Nanobody substitutions against UPF0102 protein SAMN02745691_00012

This site on UPF0102 protein SAMN02745691_00012, from Eubacteriales, poses a mixed chemical problem. A binder has to cover nonpolar side chains on a helix and neighbouring strands while accommodating histidines, charged groups and exposed backbone. The binder here is a 126-residue nanobody.

Target sequence: MNKRQTGAQFEKITAEFLMEQGYTILEMNYRCRTGEIDIVAKEDGYICFVEVKYRNGTDYGFPAEAIGGRKRLTIFNTARHFLLTHGYQDETPARFDAVLILGKELELIRNAYGGFQG

Starting nanobody: QVQLVESGGGLVQPGGSLRLSCAASGSISSFSAMGWYRQAPGKQRELVAHILDDGSTNYADSVKGRFTISRDNAKNTVYLQMNSLKPEDTAVYYCNEESMYIDLPEFRVKTEYNSWGQGTQVTVSS

Co-folded model of the target and the binder:
Amino acid sequence: MNKRQTGAQFEKITAEFLMEQGYTILEMNYRCRTGEIDIVAKEDGYICFVEVKYRNGTDYGFPAEAIGGRKRLTIFNTARHFLLTHGYQDETPARFDAVLILGKELELIRNAYGGFQG
Amino acid sequence: QVQLVESGGGLVQPGGSLRLSCAASGSISSFSAMGWYRQAPGKQRELVAHILDDGSTNYADSVKGRFTISRDNAKNTVYLQMNSLKPEDTAVYYCNEESMYIDLPEFRVKTEYNSWGQGTQVTVSS
């Protein structure tokens, strides 16, 4: 009988992958009333808010295509909550990243929401 | 536009307690923090505590365990309960509303200080 990977297994694999990419994990599964962020990490001086998307096969889009406007607002507001409750200062480097999981392969996308500039 | 009015300051002996109040008139922005800053003579204004609309809090290390921030949404009022006061706590205390966001084009946190109160003096002295 084949076992499915659990959410905990995905979290561990993603955290290990990010650490291999030079990230330091600050918090897993950050939650507040507005939503949740899968991973909060630090890399290259940035505070990184990381979303993890799992794809089963080729009929799913990439994380940027799969994340709608409401989901992005939720992520932005949850990141704002983290920053305020952890005392981060003005001008702190910060960005949004994504990890796409396709089968056994992981892809890191730095600045996953850059295309939503005004 | 919100107006903020502080009250509850005064003169107290070391080890004493005070409760500051900050009454807001007008709308508080969603996802903003309400909070207290203080400024001692000759020093820069520093964060004391924040509280968000869901009750989440953040405290400066120097006041943890002694100060408690709370809010009463029905009265549109934020409180700072200050216990075990020390001479080092002497300052003008300011209530504020602030918000943060990540500026996507510049990849950095931006803080907007939306409103400040007039300040209330707290003096801890024998």

Structures and outcomes alike are computed, not measured, with each binding change reflecting a model's assessment of the interface. Numbering runs sequentially along each chain, not by an antibody scheme, and residues are the nanobody's unless marked as the target's.

At the start, CDR1 and CDR2 sit mainly against the target helix carrying H81, L84 and T85. CDR3 covers target F49, F76, L83 and F96 and pairs with the backbone of target E91, T92 and A94. Each trial alters the working design, the best variant so far.

1. Predicted binding with V109→L worsens sharply. In CDR3, V109 rests against target L83 and T92 and makes backbone hydrogen bonds with target E91 and T92. The leucine variant cannot be placed reliably, so its contacts are unknown. Its longer side chain may fit poorly where the backbones run close together. Valine stays.

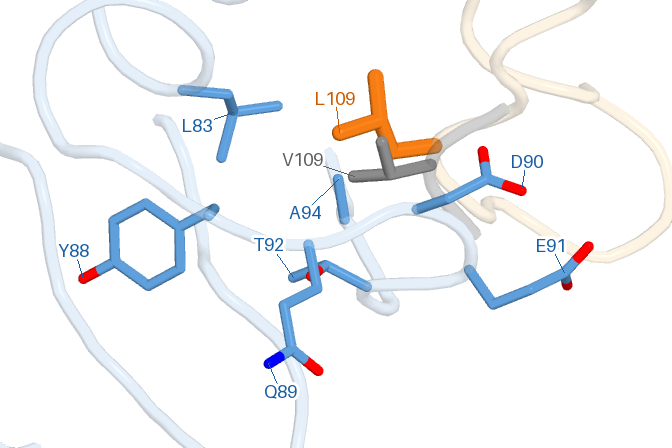
V109→L near target L83, E91 and T92, with the old side chain gray, the new one orange and target residues blue. Dashes in these pictures mark polar contacts in a single prediction; the description keeps to bonds found in a majority of the models.

2. Per the model, binding after L104→F moves downward. This CDR3 leucine lies against target F76 and F96, whereas phenylalanine only grazes target G114 and G115. Neighbouring residues gain contacts with the target's C-terminal tail, but F107 leaves target Y46 and R108 loses its salt bridge to target E91. The ring seems to shift the loop away from a better fit, and leucine is kept.

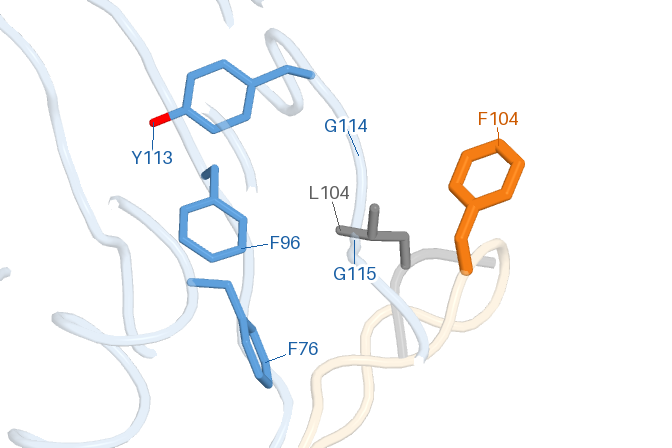
L104→F with target F76, F96, G114 and G115.

3. For the F31→R variant, we'd expect binding on par with the working design's. F31, in CDR1, touches target T34 and N77. Arginine keeps only the latter contact and brings a positive charge near target R80. The position appears tolerant, perhaps because a flexible side chain can turn its charge toward solvent. The substitution is not adopted.

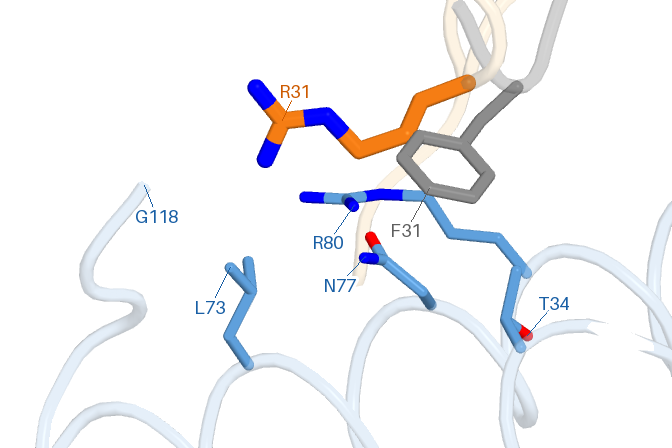
F31→R with target T34, N77 and R80.

4. Substitution Y101→Q. Predicted outcome: a large loss of affinity. Y101, in CDR3, only brushes target R80, yet the glutamine variant yields no trustworthy placement. The contacts do not explain this. The ring may support the shape of the loop between M100 and I102, which both lie against target L83. Tyrosine stays.

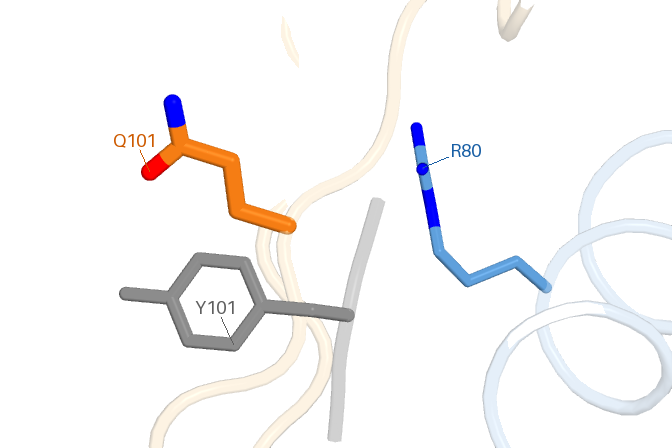
Y101→Q with target R80.

5. Modelled binding with S56→T worsens. In CDR2, serine hydrogen-bonds to target H81, while threonine leans on target H81 and T85 without that bond. The added methyl group plausibly turns the hydroxyl away from the histidine, and the new packing does not appear to compensate. Serine is retained.

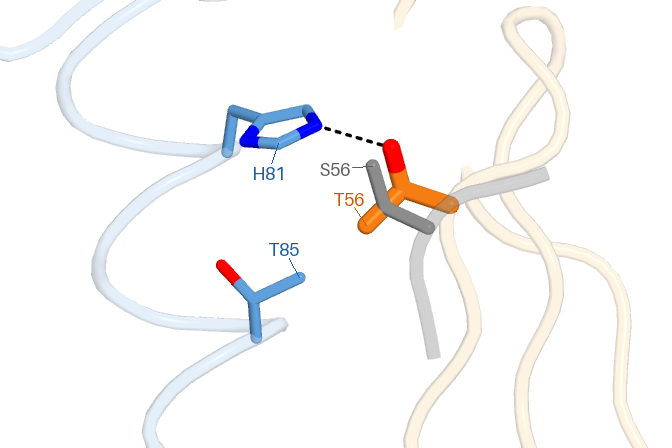
S56→T with target H81 and T85.

6. Per the model, binding after D54→E falls below that of the working design. This CDR2 aspartate contacts target R33 and hydrogen-bonds to target H81. Glutamate preserves the charge and the hydrogen bond but loses the arginine contact. The shorter side chain probably sits better between the two partners, and it remains.

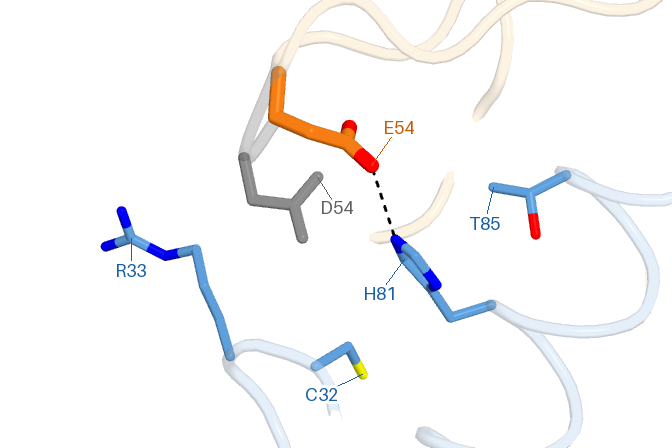
D54→E with target R33 and H81.

7. For the F107→I variant, we'd expect binding to be far weaker than the working design's. F107, in CDR3, lies against target Y46 and N111 while its backbone pairs with target A94. With isoleucine the model finds no dependable arrangement. Branching next to the backbone might disturb the pairing, though there are no new contacts to confirm it. The substitution is dropped.

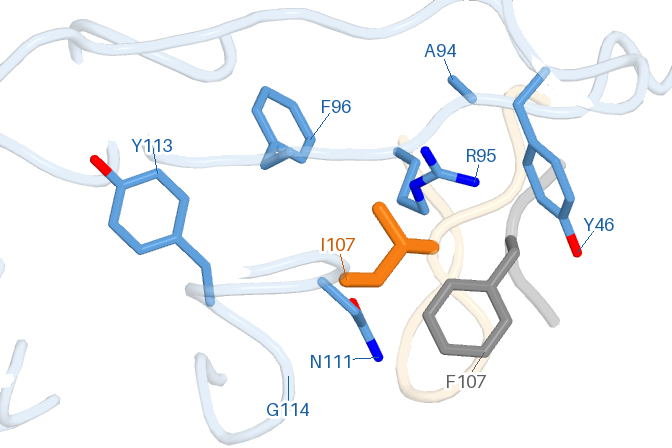
F107→I with target Y46, A94 and N111.

8. Substitution L52→V. Predicted outcome: essentially no change in affinity. L52, in CDR2, spans target H81, L84 and T85, and the shorter valine no longer reaches the histidine. Nearby, D54 settles against target H81 and N58 gains a hydrogen bond to the backbone of target L84, while other contacts lapse, including the salt bridge from R108 to target E91. Gains and losses seem to cancel, so the starting sequence is still the working design.

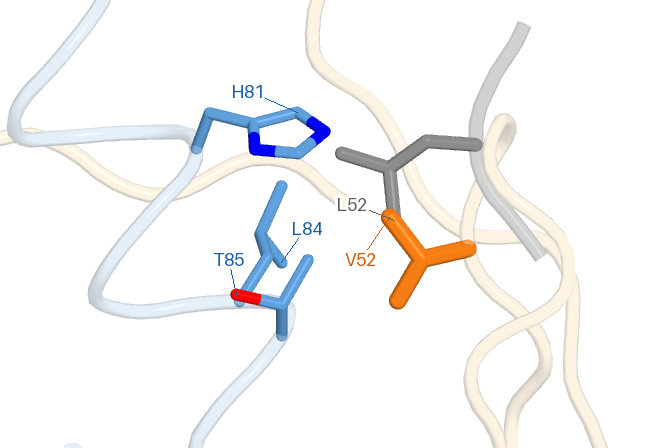
L52→V with target H81, L84 and T85.

9. Predicted binding with N58→Y improves. Asparagine at this CDR2 position touches only target T85, whereas tyrosine extends across target T85, H86 and G87, where the helix ends. H50 also gains a hydrogen bond to the backbone of target L84, and F31 meets target R80. The broad ring likely covers the helix end and helps seat its neighbours. Y58 joins the working design.

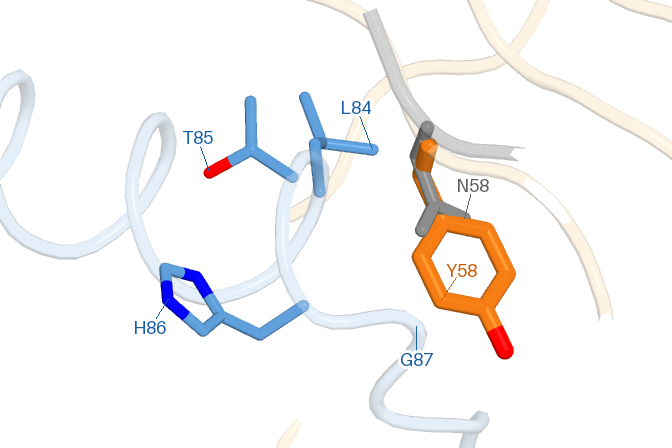
N58→Y with target T85, H86 and G87.

10. Per the model, binding after Y58→V moves steeply downward. Valine retains target T85 but gives up target H86 and G87, and the bond from H50 to target L84 disappears. This suggests that nonpolar character is not enough without the ring's reach. Tyrosine is kept.

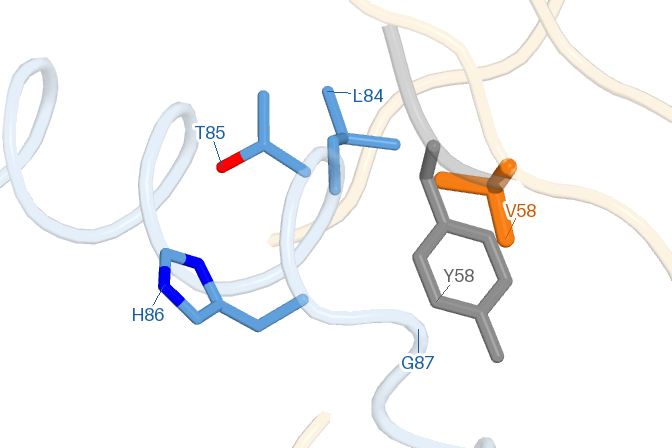
Y58→V with target L84, T85, H86 and G87.

11. For the F107→N variant, we'd expect binding to be stronger than the working design's. Asparagine keeps the contact with target Y46 and the backbone pairing with target A94. It also lies against target R95 and hydrogen-bonds to target N111, which phenylalanine merely touched. That polar match may outweigh a new close approach between the negative charges of E106 and target E91. A ring is evidently not required, so isoleucine's result more likely reflects its shape. N107 is carried forward alongside Y58.

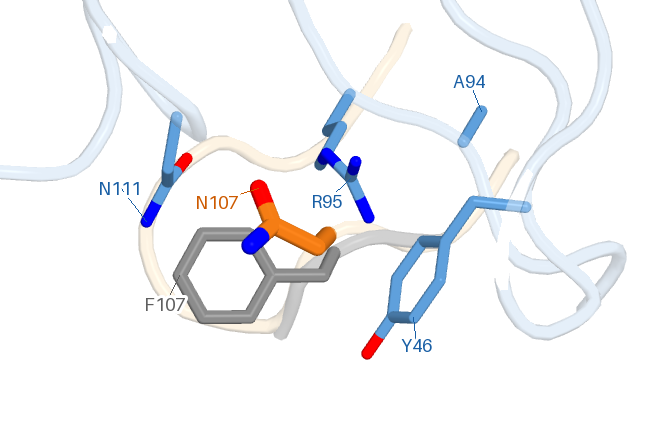
F107→N with target Y46, A94, R95 and N111.

12. Substitution T57→A. Predicted outcome: about the same affinity. Either residue at this CDR2 position makes only glancing contact with target T85. A few contacts lapse elsewhere, including the hydrogen bond from S56 to target H81. Losing that bond is therefore unlikely to be the whole explanation for trial 5, where threonine's bulk may also matter. T57 stays.

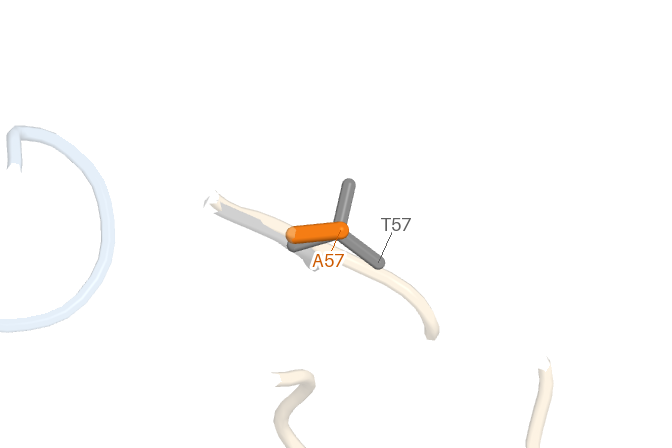
T57→A, with no target residue close enough to be drawn.

13. Computed binding with V109→L, now in the presence of Y58 and N107, worsens greatly. This time the contacts can be read. Leucine keeps the backbone bonds to target E91 and T92 and still touches target L83, but its packing shifts from target T92 to target Q89. Together with trial 1, this points to a space suited to compact valine, where backbone pairing alone is insufficient. Valine remains.

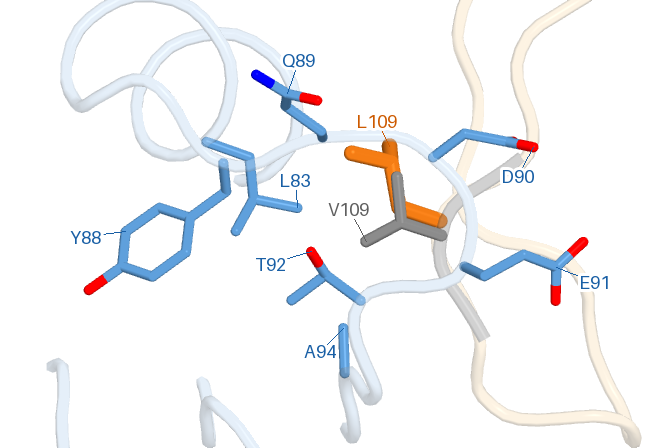
V109→L with target L83, Q89, E91 and T92.

14. Per the model, binding after A33→V stays roughly level. Both side chains at this CDR1 position rest on target L84. Nearby, F31 gains a backbone hydrogen bond to target R80 and loses touch with target T34. There appears to be room for a slightly larger group but little reward for it, so alanine is retained.

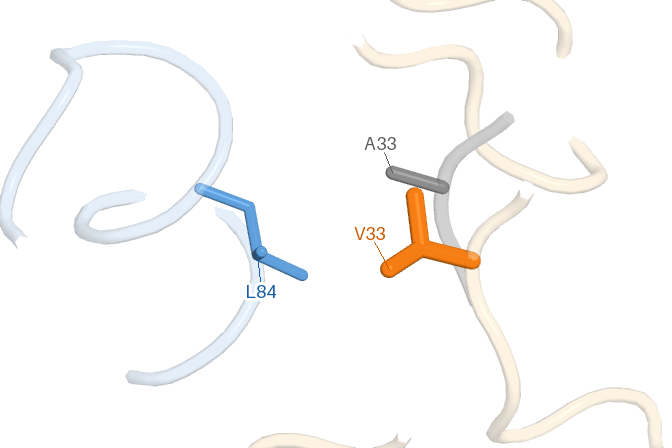
A33→V with target L84.

15. For the Y58→S variant, we'd expect binding to be much weaker than the working design's. Serine touches target T85 and hydrogen-bonds to the backbone of target L84, but falls short of target H86 and G87. Asparagine, valine and serine all miss these residues and all trail tyrosine, which suggests that coverage matters more here than a hydroxyl. Y58 stays.

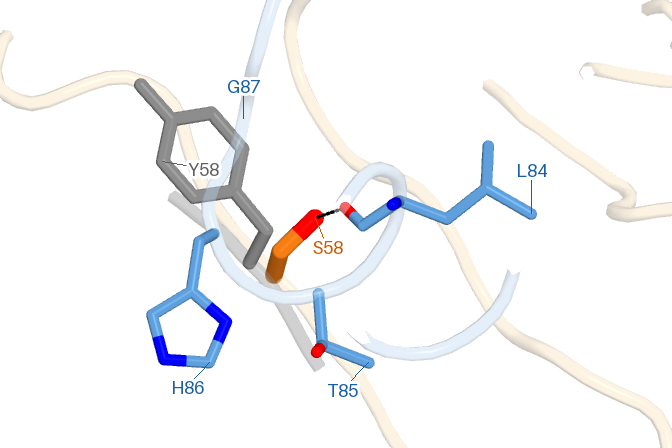
Y58→S with target L84, T85, H86 and G87.

16. Substitution E98→Q. Predicted outcome: no appreciable change in affinity. Glutamate and glutamine at this CDR3 position both just skim target L84. With no salt bridge to the target at stake, the charge seems to contribute little. The working design is unchanged.

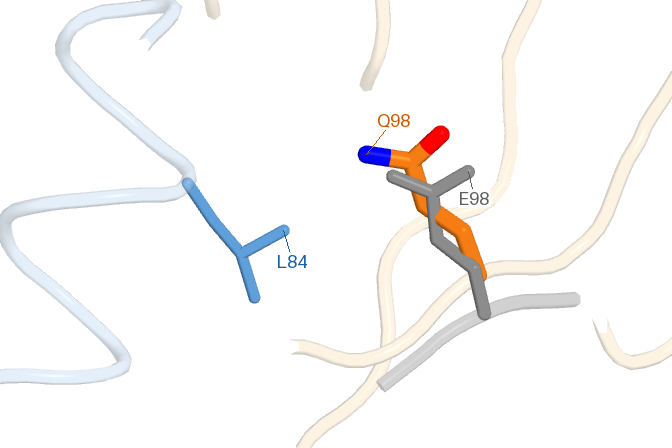
E98→Q with target L84.

The best design overall is N58→Y + F107→N. It is predicted to bind far better than the starting nanobody, and its interface is modelled with confidence.

Final nanobody: QVQLVESGGGLVQPGGSLRLSCAASGSISSFSAMGWYRQAPGKQRELVAHILDDGSTYYADSVKGRFTISRDNAKNTVYLQMNSLKPEDTAVYYCNEESMYIDLPENRVKTEYNSWGQGTQVTVSS

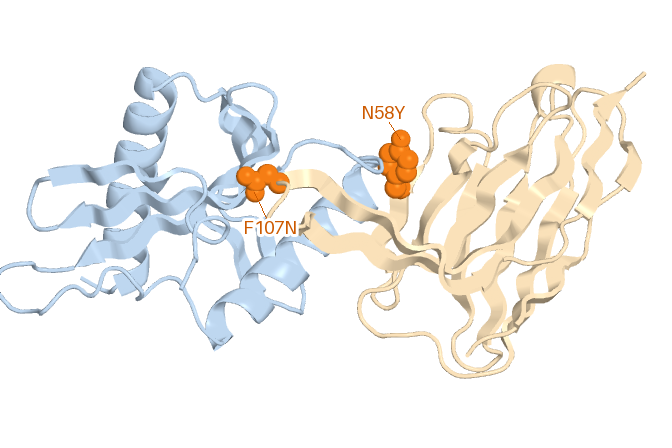
The whole final complex, with the target pale blue, the binder pale orange and the side chains from N58→Y + F107→N as orange spheres.

Along the target helix, the predictions favor a broad ring at binder position 58, with tyrosine covering target T85, H86 and G87. They also favor short polar side chains, D54 and S56, facing target H81. Positions 31, 33, 52, 57 and 98 each tolerate the one alternative tried, without benefit.

In CDR3, the predictions favor close fit: leucine at 104 against target F76 and F96, valine at 109 against target L83 and T92, and asparagine at 107, which adds a hydrogen bond to target N111 beside the backbone pairing. Tyrosine is preferred to glutamine at 101 for reasons the contacts leave open. M100 and I102 supply nonpolar packing around target L83, and K110 forms a salt bridge with target E91, though none of these is tested by substitution.

The changes to avoid, on these predictions, are small side chains at 58, isoleucine at 107, glutamine at 101, and seemingly conservative enlargements at 54, 56, 104 and especially 109.